Q: The target is a BrnT family toxin from an Acidobacteriota bacterium.

Target sequence: MFRWDESKREKVIAEHGVDFAGIEDVFDDPFGVYYDDFNHSGEEMRYAVIGKTARYGLVILIFSAQGEEIRFITARRAEKWMVKKYERQRKRY

Starting nanobody, numbered sequentially along the chain: QVQLQESGGGLVQAGGSLRLSCAASGSITNIIKMGWYRQAPGKQREFVAISFDDFTLLAGSVKGRFTISRDNAKNTVYLQMNSLEPEDTAVYYCNVQDDDDYYWGQGTQVTVSA

Predicted starting complex, target first:
């Protein structure tokens, strides 16, 4: 299940132009690039995925997870280096 | 260099079960993600399930019927497929992310007959 804080969702829209509700399909991307242990700032383990979304193209999503629950922390469109990393993997297959 | 060995595919009647396995070996650094994707003829490769760290995610179309599990000591991921339907017929691919490197298996055919 996907969850997020509504006030954080509004902040991310304002700051990054990306709506959490519009990027759940990032997890469907077979070429998504995952990172663990990303950007520790508290007690909770954070992860990242760089993947394609229908609404925004390539995004990076920072999330936490426990069991089958995924909580969105922040998101933005992919930076140039992320695009290069993603495209390298996609071109290999 | 990571090598993937998939097994467990085959022909089964609707309602049956199969268990796929994918074992990773070779020069493994840090396996972050192990997962399963599938591709039916004429269709795009689609997400089935992933396991990373201590959590899992399954596609909505297989939730409740499929289970993904992982044996970290053996670097092996399993896909238990129950209540199989003809629509599950596809080549199933194992995918592994080891650090910054990505590996795909050769695929194993699953055929579900009515």
């Amino acid at each position: 299940m996907f969850r997020w804080d509504e006030s954080k969702r509004e902040k991310v829209i304002a700051e990054h132009g990306v709506d959490f509700a519009g990027i759940e399909d990032v997890f469907d991307d077979p070429f998504g690039v995952y990172y663990d242990d990303f950007n520790h700032s508290g007690e909770e383990m954070r992860y990242a995925v760089i993947g394609k979304t229908a609404r925004y193209g390539l995004v990076i999503l920072i999330f936490s997870a426990q069991g089958e629950e995924i909580r969105f922390i922040t998101a933005r469109r992919a930076e140039k280096w992320m695009v290069k990393k993603y495209e390298r993997q996609r071109k290999r297959y | 260099q990571v090598q993937l060995q998939e097994s467990g595919g085959g022909l089964v009647q609707a309602g049956g079960s199969l268990r796929l396995s994918c074992a990773a070996s070779g020069s493994i650094t840090n396996i972050i993600k192990m997962g399963w994707y599938r591709q039916a003829p004429g269709k795009q490769r689609e997400f089935v399930a992933i396991s990373f760290d201590d959590f899992t995610l399954l596609a909505g179309s297989v939730k409740g019927r499929f289970t993904i599990s992982r044996d970290n000591a053996k670097n092996t991921v399993y896909l238990q497929m129950n209540s199989l339907e003809p629509e599950d017929t596809a080549v199933y691919y194992c995918n592994v992310q080891d650090d910054d490197d990505y590996y795909w298996g050769q695929g194993t055919q699953v055929t579900v007959s009515a």

A: All structures and binding outcomes here are computed predictions, not laboratory measurements.

Q: The first step is D54N in CDR2, where the binder's Asp54 only grazes target Gly67. Claim: this variant is predicted to bind better than the start. Agree or disagree?

A: Agree, it is predicted to bind better, and it becomes the baseline. Asn54 hydrogen-bonds to target Tyr47 and makes a backbone-to-backbone hydrogen bond with Gly67. Binder Asp53 gives up its own bond to that tyrosine, and binder Phe52 leaves target Phe63. A neutral amide may let the loop settle more comfortably than two adjacent acids do.

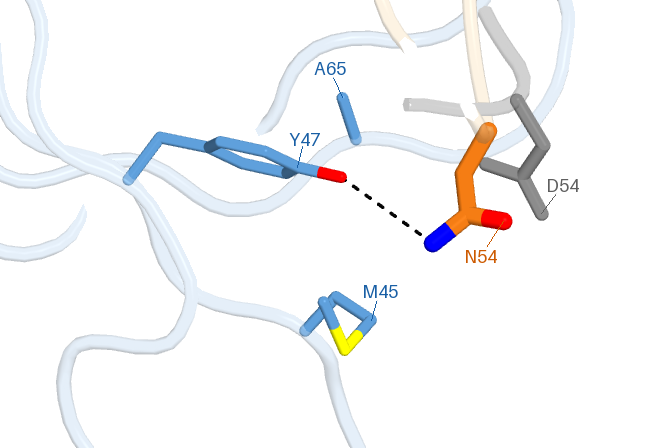
D54N, with the old side chain in gray, the new one in orange, and target Met45, Tyr47 and Ala65 in blue. Throughout, dashed lines are the polar contacts of just the one model drawn; the discussion ignores those that don't recur across predictions.

Q: Next come N54Q and L57W together. Binder Asn54 holds those two hydrogen bonds, and Leu57, also in CDR2, rests against target Phe2, Phe27 and Ile70. What is the expected outcome relative to the baseline?

A: Binding is likely impaired, so neither replacement is kept. No reliable bound arrangement emerges, leaving no contacts to inspect. Both side chains grow and could crowd the interface, but this step cannot separate their effects.

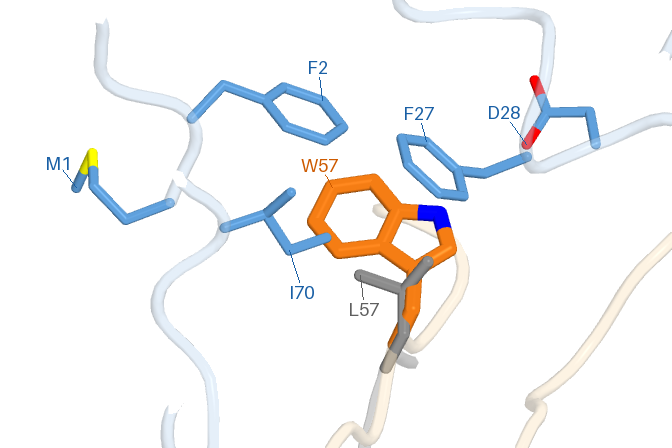
L57W beside target Phe2, Phe27 and Ile70.

Q: Binder Phe55 in CDR2 sits among target Tyr47, Phe63, Ala65, Gly67 and Ile70. What's the predicted binding outcome of F55Y?

A: A large reduction, and Phe55 stays. The variant cannot be placed on the target with confidence. Tyrosine adds only a hydroxyl, so this mostly nonpolar patch may lack the room or the hydrogen-bond partner for it.

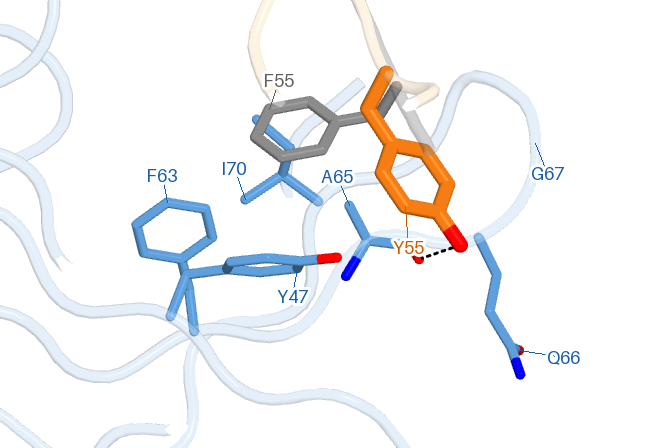
F55Y among target Tyr47, Phe63, Ala65 and Ile70.

Q: Binder Asp53 in CDR2 now has no lasting target contact, while Gln97 in CDR3 touches target Tyr34 and hydrogen-bonds to its backbone. Is it true that D53E with Q97N would leave binding unaffected?

A: No, predicted binding rises, and both replacements join the baseline. Glu53 just brushes target Tyr47. Asn97 still touches target Tyr34 but bonds to the backbone of Gly32 instead. In CDR1, binder Asn30 gains a hydrogen bond to target Asp36, and binder Ile32 reaches target Tyr35 and Tyr47, although binder Ile50 and Phe55 lose some packing. The nanobody may be reseating to engage CDR1 more closely, but neither replacement can take the credit alone.

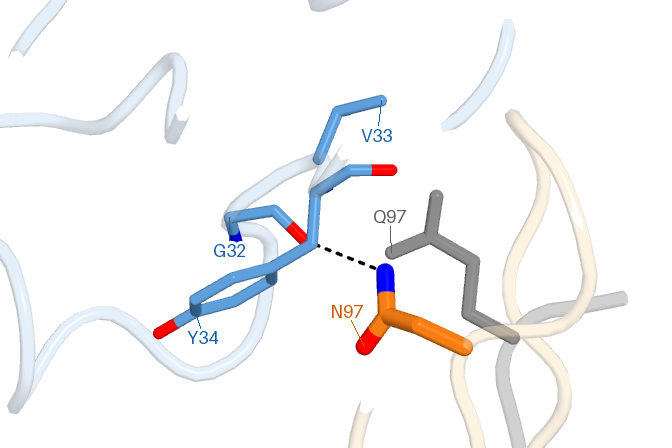
Q97N beside target Gly32, Val33 and Tyr34.

Q: Binder Ile50 in CDR2 leans on target Phe27. Predict the effect of I50W on complex formation.

A: It is predicted to be strongly disfavored, so the baseline keeps Ile50. No dependable complex is found. The bulky indole probably does not fit the space that isoleucine occupies.

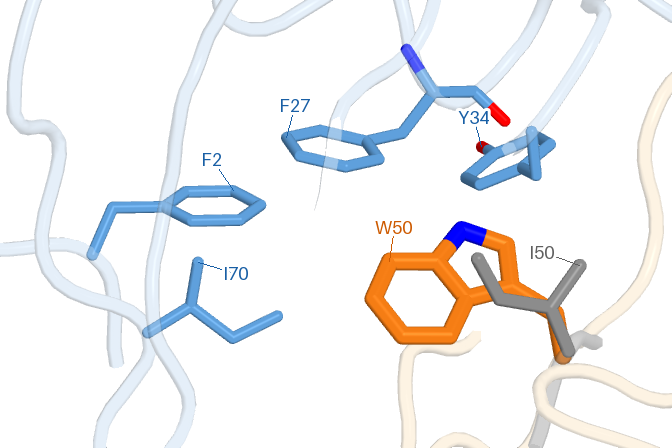
I50W near target Phe2, Phe27, Tyr34 and Ile70.

Q: Binder Tyr103 in CDR3 makes only glancing contact with target Arg92 and Tyr93. Claim: Y103M improves predicted binding over the baseline. Agree or disagree?

A: Agree, modelled binding improves, and Met103 is carried forward. It touches the same two residues just as lightly. Binder Asn97 gains a hydrogen bond to the backbone of target Tyr34, while binder Tyr102 loses bonds to target Gln89 and Tyr93. These contacts do not clearly explain the gain.

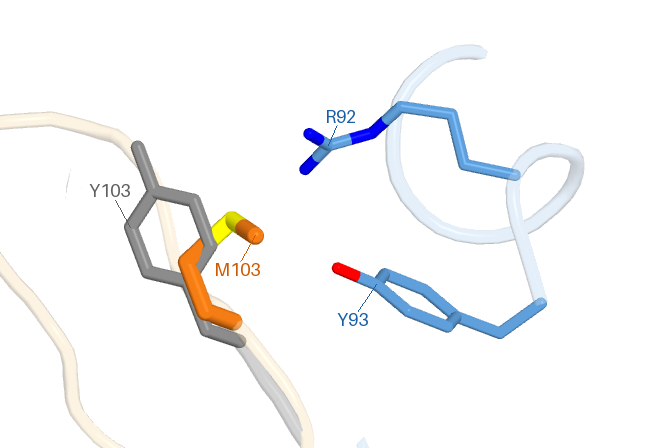
Y103M beside target Arg92 and Tyr93.

Q: Binder Phe55 now lies against target Ala65, Gln66, Gly67 and Ile70. Report the expected outcome of F55K.

A: Binding is likely weaker than the baseline's, so Phe55 remains. Lys55 keeps target Ala65 and Gly67 but loses Gln66 and Ile70, and binder Asn54 loses its backbone bond. New contacts from binder Leu57 and Tyr102 apparently do not compensate. Together with the tyrosine result, this suggests the site prefers a wholly nonpolar ring.

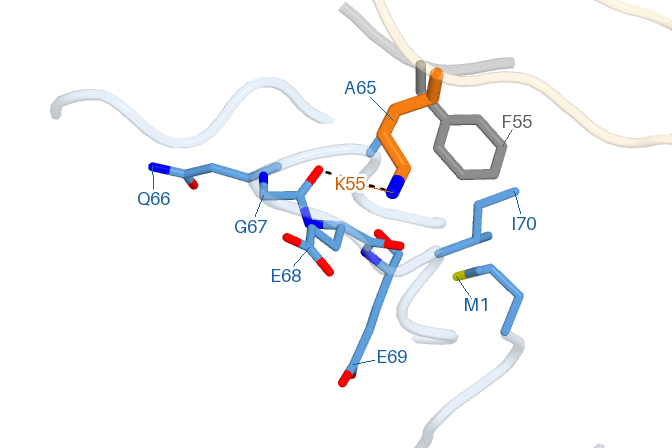
F55K near target Ala65, Gln66, Gly67 and Ile70.

Q: In the baseline, binder Asn54 bonds to target Gly67, backbone to backbone. What's the modelled binding outcome of N54G?

A: A reduction, and Asn54 is retained. Gly54 scarcely meets target Gly67, and binder Phe55 slips off that residue too, though binder Glu53 picks up a hydrogen bond to target Tyr47. Glycine's flexibility may loosen the loop, since even a backbone bond can depend on the shape a side chain encourages.

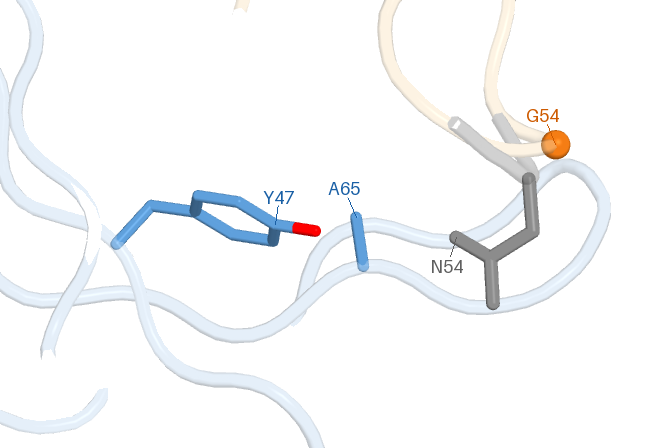
N54G near target Tyr47 and Ala65.

Q: Binder Tyr102 in CDR3 nestles against target Phe31, Val33, Gln89 and Tyr93, with hydrogen bonds to Arg92 and the backbone of Arg90. Would Y102H leave binding unaffected?

A: No, predicted binding drops sharply, and the baseline stands. His102 retains only the contact with target Gln89. Its binder neighbors suffer too: Asp100 loses packing against target Tyr35 and Lys85, and Asp101 loses a hydrogen bond to target Gln89. Despite a few gains elsewhere, the smaller, more polar ring seems unable to anchor CDR3 on this hydrophobic surface.

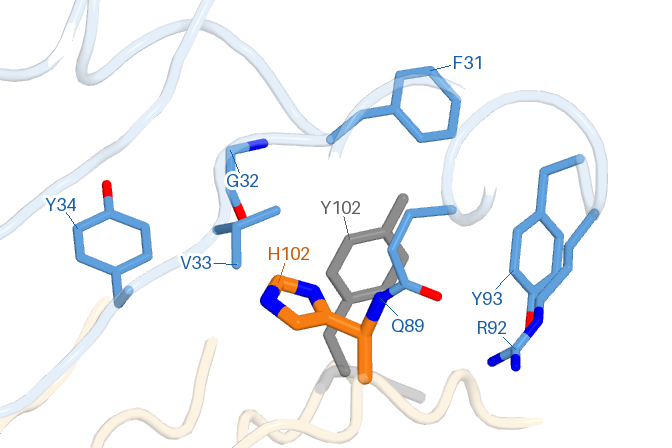
Y102H among target Phe31, Val33, Gln89 and Tyr93.

Q: Binder Leu57 currently contacts target Phe2 and Phe27. Predict how L57W alone affects complex formation.

A: It is predicted to be heavily disfavored, so Leu57 stays. Again there is no trustworthy bound structure, and this time tryptophan is the only change. Leucine probably fits against the two phenylalanines in a space too tight for an indole.

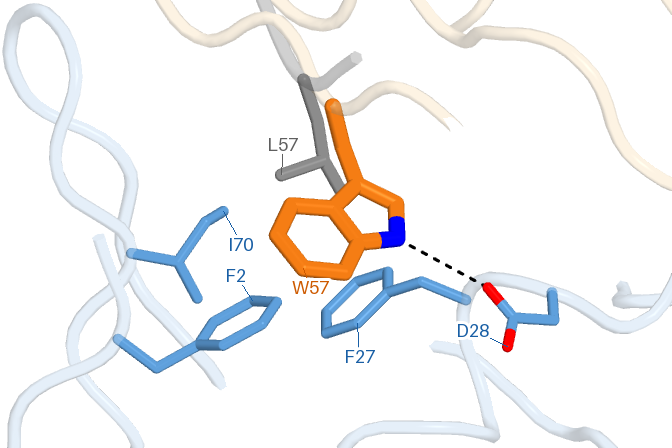
L57W with target Phe2, Phe27, Asp28 and Ile70.

Q: Binder Asn30 in CDR1 hydrogen-bonds to target Asp36. Claim: the N30D variant is a better predicted binder than the baseline. Agree or disagree?

A: Disagree; it is predicted to be about equal and is not adopted. Asp30 puts a negative charge close to target Asp36 in place of the hydrogen bond. That might be expected to hurt, so perhaps the bond contributes little and water screens the repulsion.

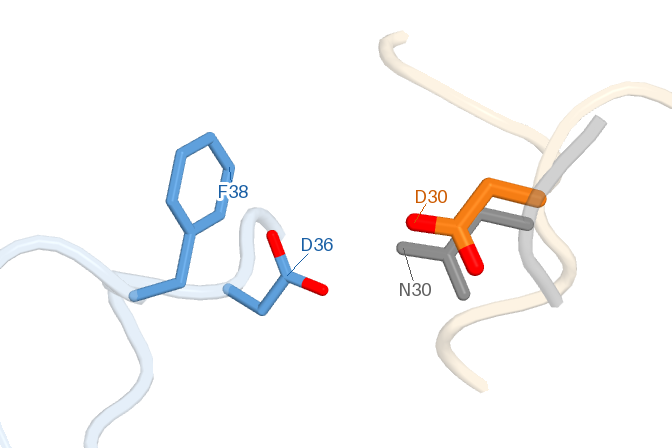
N30D beside target Asp36 and Phe38.

Q: N30R replaces the same Asn30, still bonded to target Asp36. What outcome is expected relative to the baseline?

A: Binding is likely improved, and Arg30 enters the baseline. It forms a salt bridge with target Asp36 and lies against Phe38. Elsewhere, binder Phe55, Leu57 and Tyr102 gain contacts, while binder Phe52 loses target Phe63. Since a negative charge here costs little, arginine's reach to the aromatic ring may matter alongside its positive charge.

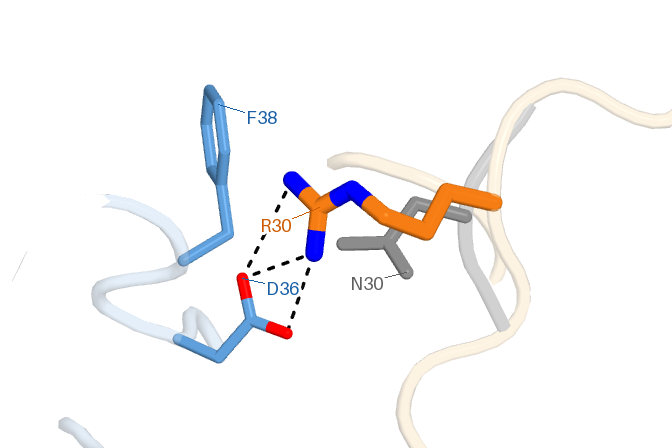
N30R beside target Asp36 and Phe38.

Q: Binder Ile32 in CDR1 touches target Tyr34, Tyr35, Asp36 and Tyr47. What's the computed binding outcome of I32P?

A: A steep reduction, so Ile32 is kept. Pro32 makes no persistent target contact, binder Asn97 loses its hold on target Tyr34, and binder Glu53 ends up near the like-charged target Asp36. Proline probably both removes useful packing and bends CDR1 away from the target's strand.

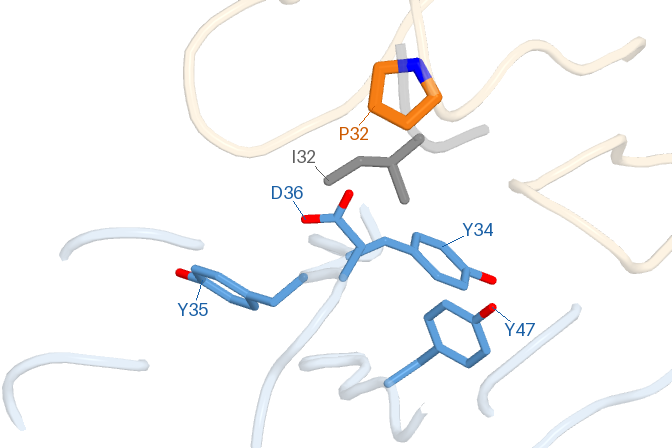
I32P near target Tyr34, Tyr35, Asp36 and Tyr47.

Q: Binder Lys33 in CDR1 rests on target Tyr34, and binder Asn54 has its backbone bond to target Gly67. Is it true that K33R with N54D would leave binding unchanged?

A: No, it is predicted to fall greatly, and both replacements are discarded. The variant has no convincing placement on the target. N54D reverses an earlier gain and puts an acid beside binder Glu53, which makes it a plausible contributor, but its effect cannot be separated from that of K33R.

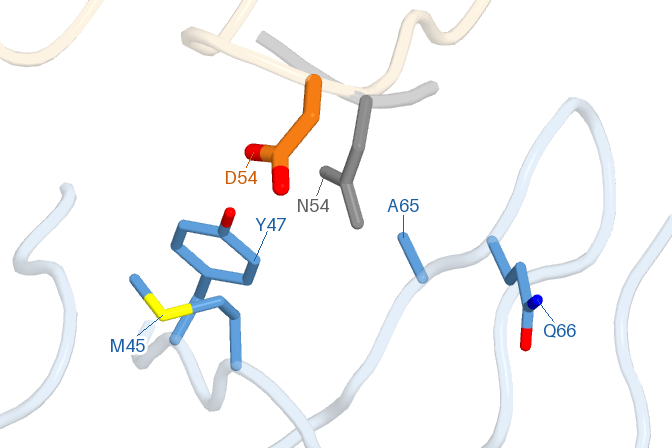
N54D near target Met45, Tyr47, Ala65 and Gln66.

Q: Binder Tyr102 still sits against target Phe31, Val33, Gln89 and Tyr93, and now hydrogen-bonds to Gln89 as well as Arg90 and Arg92. Predict the effect of Y102D on complex formation.

A: It is predicted to be strongly disfavored, leaving the baseline unchanged. How this variant would sit is uncertain. A short, charged aspartate is costly to bury and presumably cannot cover the nonpolar surface as the ring does.

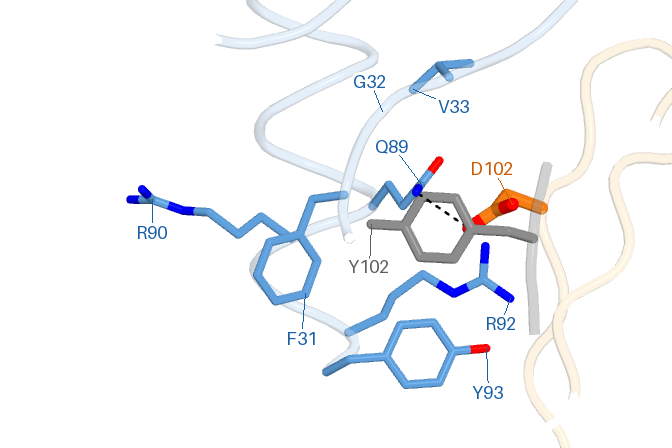
Y102D among target Phe31, Val33, Gln89, Arg92 and Tyr93.

Q: Y102I replaces that same tyrosine, with the same contacts at stake. Claim: it is predicted to bind better than the baseline. Agree or disagree?

A: Disagree; predicted binding is worse, and Tyr102 stays. Ile102 keeps target Phe31 and Val33, and its backbone bonds to Gln89 and Tyr93. However, the ring's packing on those last two and its side-chain hydrogen bonds are gone, and binder Asp101 lets go of target Gln89. The preserved hydrophobic contact may explain why the loss is milder than with histidine or aspartate.

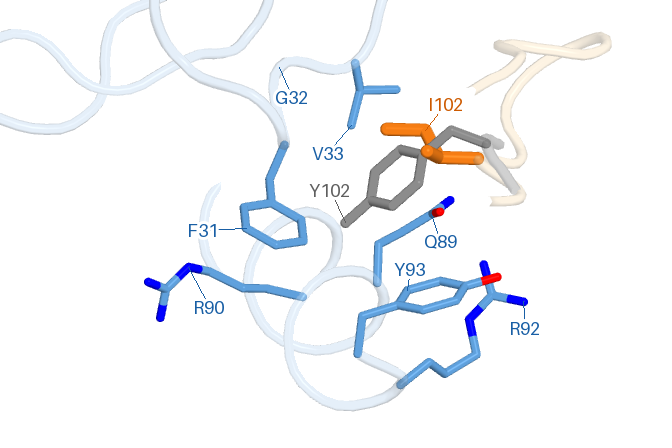
Y102I among target Phe31, Val33, Gln89 and Tyr93.

Q: Which design comes out best overall?

A: The one carrying N30R, D53E, D54N, Q97N and Y103M. It is predicted to bind far better than the start, with a confidently modelled interface.

Final sequence: QVQLQESGGGLVQAGGSLRLSCAASGSITRIIKMGWYRQAPGKQREFVAISFENFTLLAGSVKGRFTISRDNAKNTVYLQMNSLEPEDTAVYYCNVNDDDDYMWGQGTQVTVSA

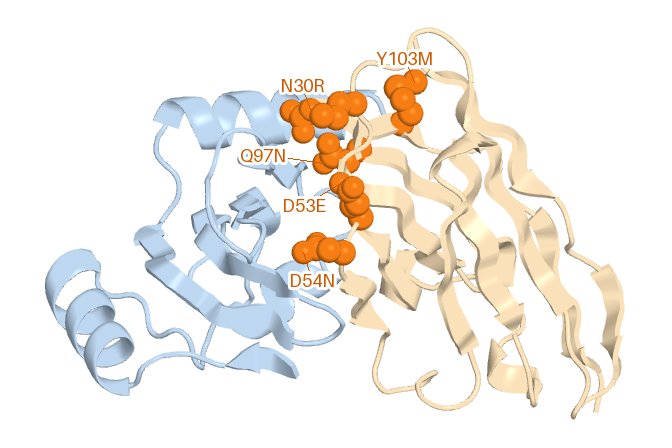
The whole final complex, with the target in pale blue, the binder in pale orange and side chains that differ from the start as orange spheres.

Q: What does this target want from a binder?

A: The predictions favor closely fitted hydrophobic side chains in all three binder loops. Ile32 covers the target's strand around Tyr34, Phe55 fills the patch around target Phe63 and Ile70, and Leu57 meets target Phe2 and Phe27. Binder Tyr102 combines ring packing on target Phe31 and Val33 with hydrogen bonds to the helix around Gln89.

Around these anchors, they favor a long, positive arginine at binder position 30, facing target Asp36 and Phe38, and asparagine at 54, which appears to support the backbone bond to target Gly67. Binder Glu53 and Asn97 are supported only as a pair, and Met103 helps for no clear structural reason.

On the binder, the predictions argue against tryptophan at 50 or 57, proline at 32, glycine at 54, a hydroxyl or positive charge at 55, and trading Tyr102 for a smaller side chain, especially a polar one.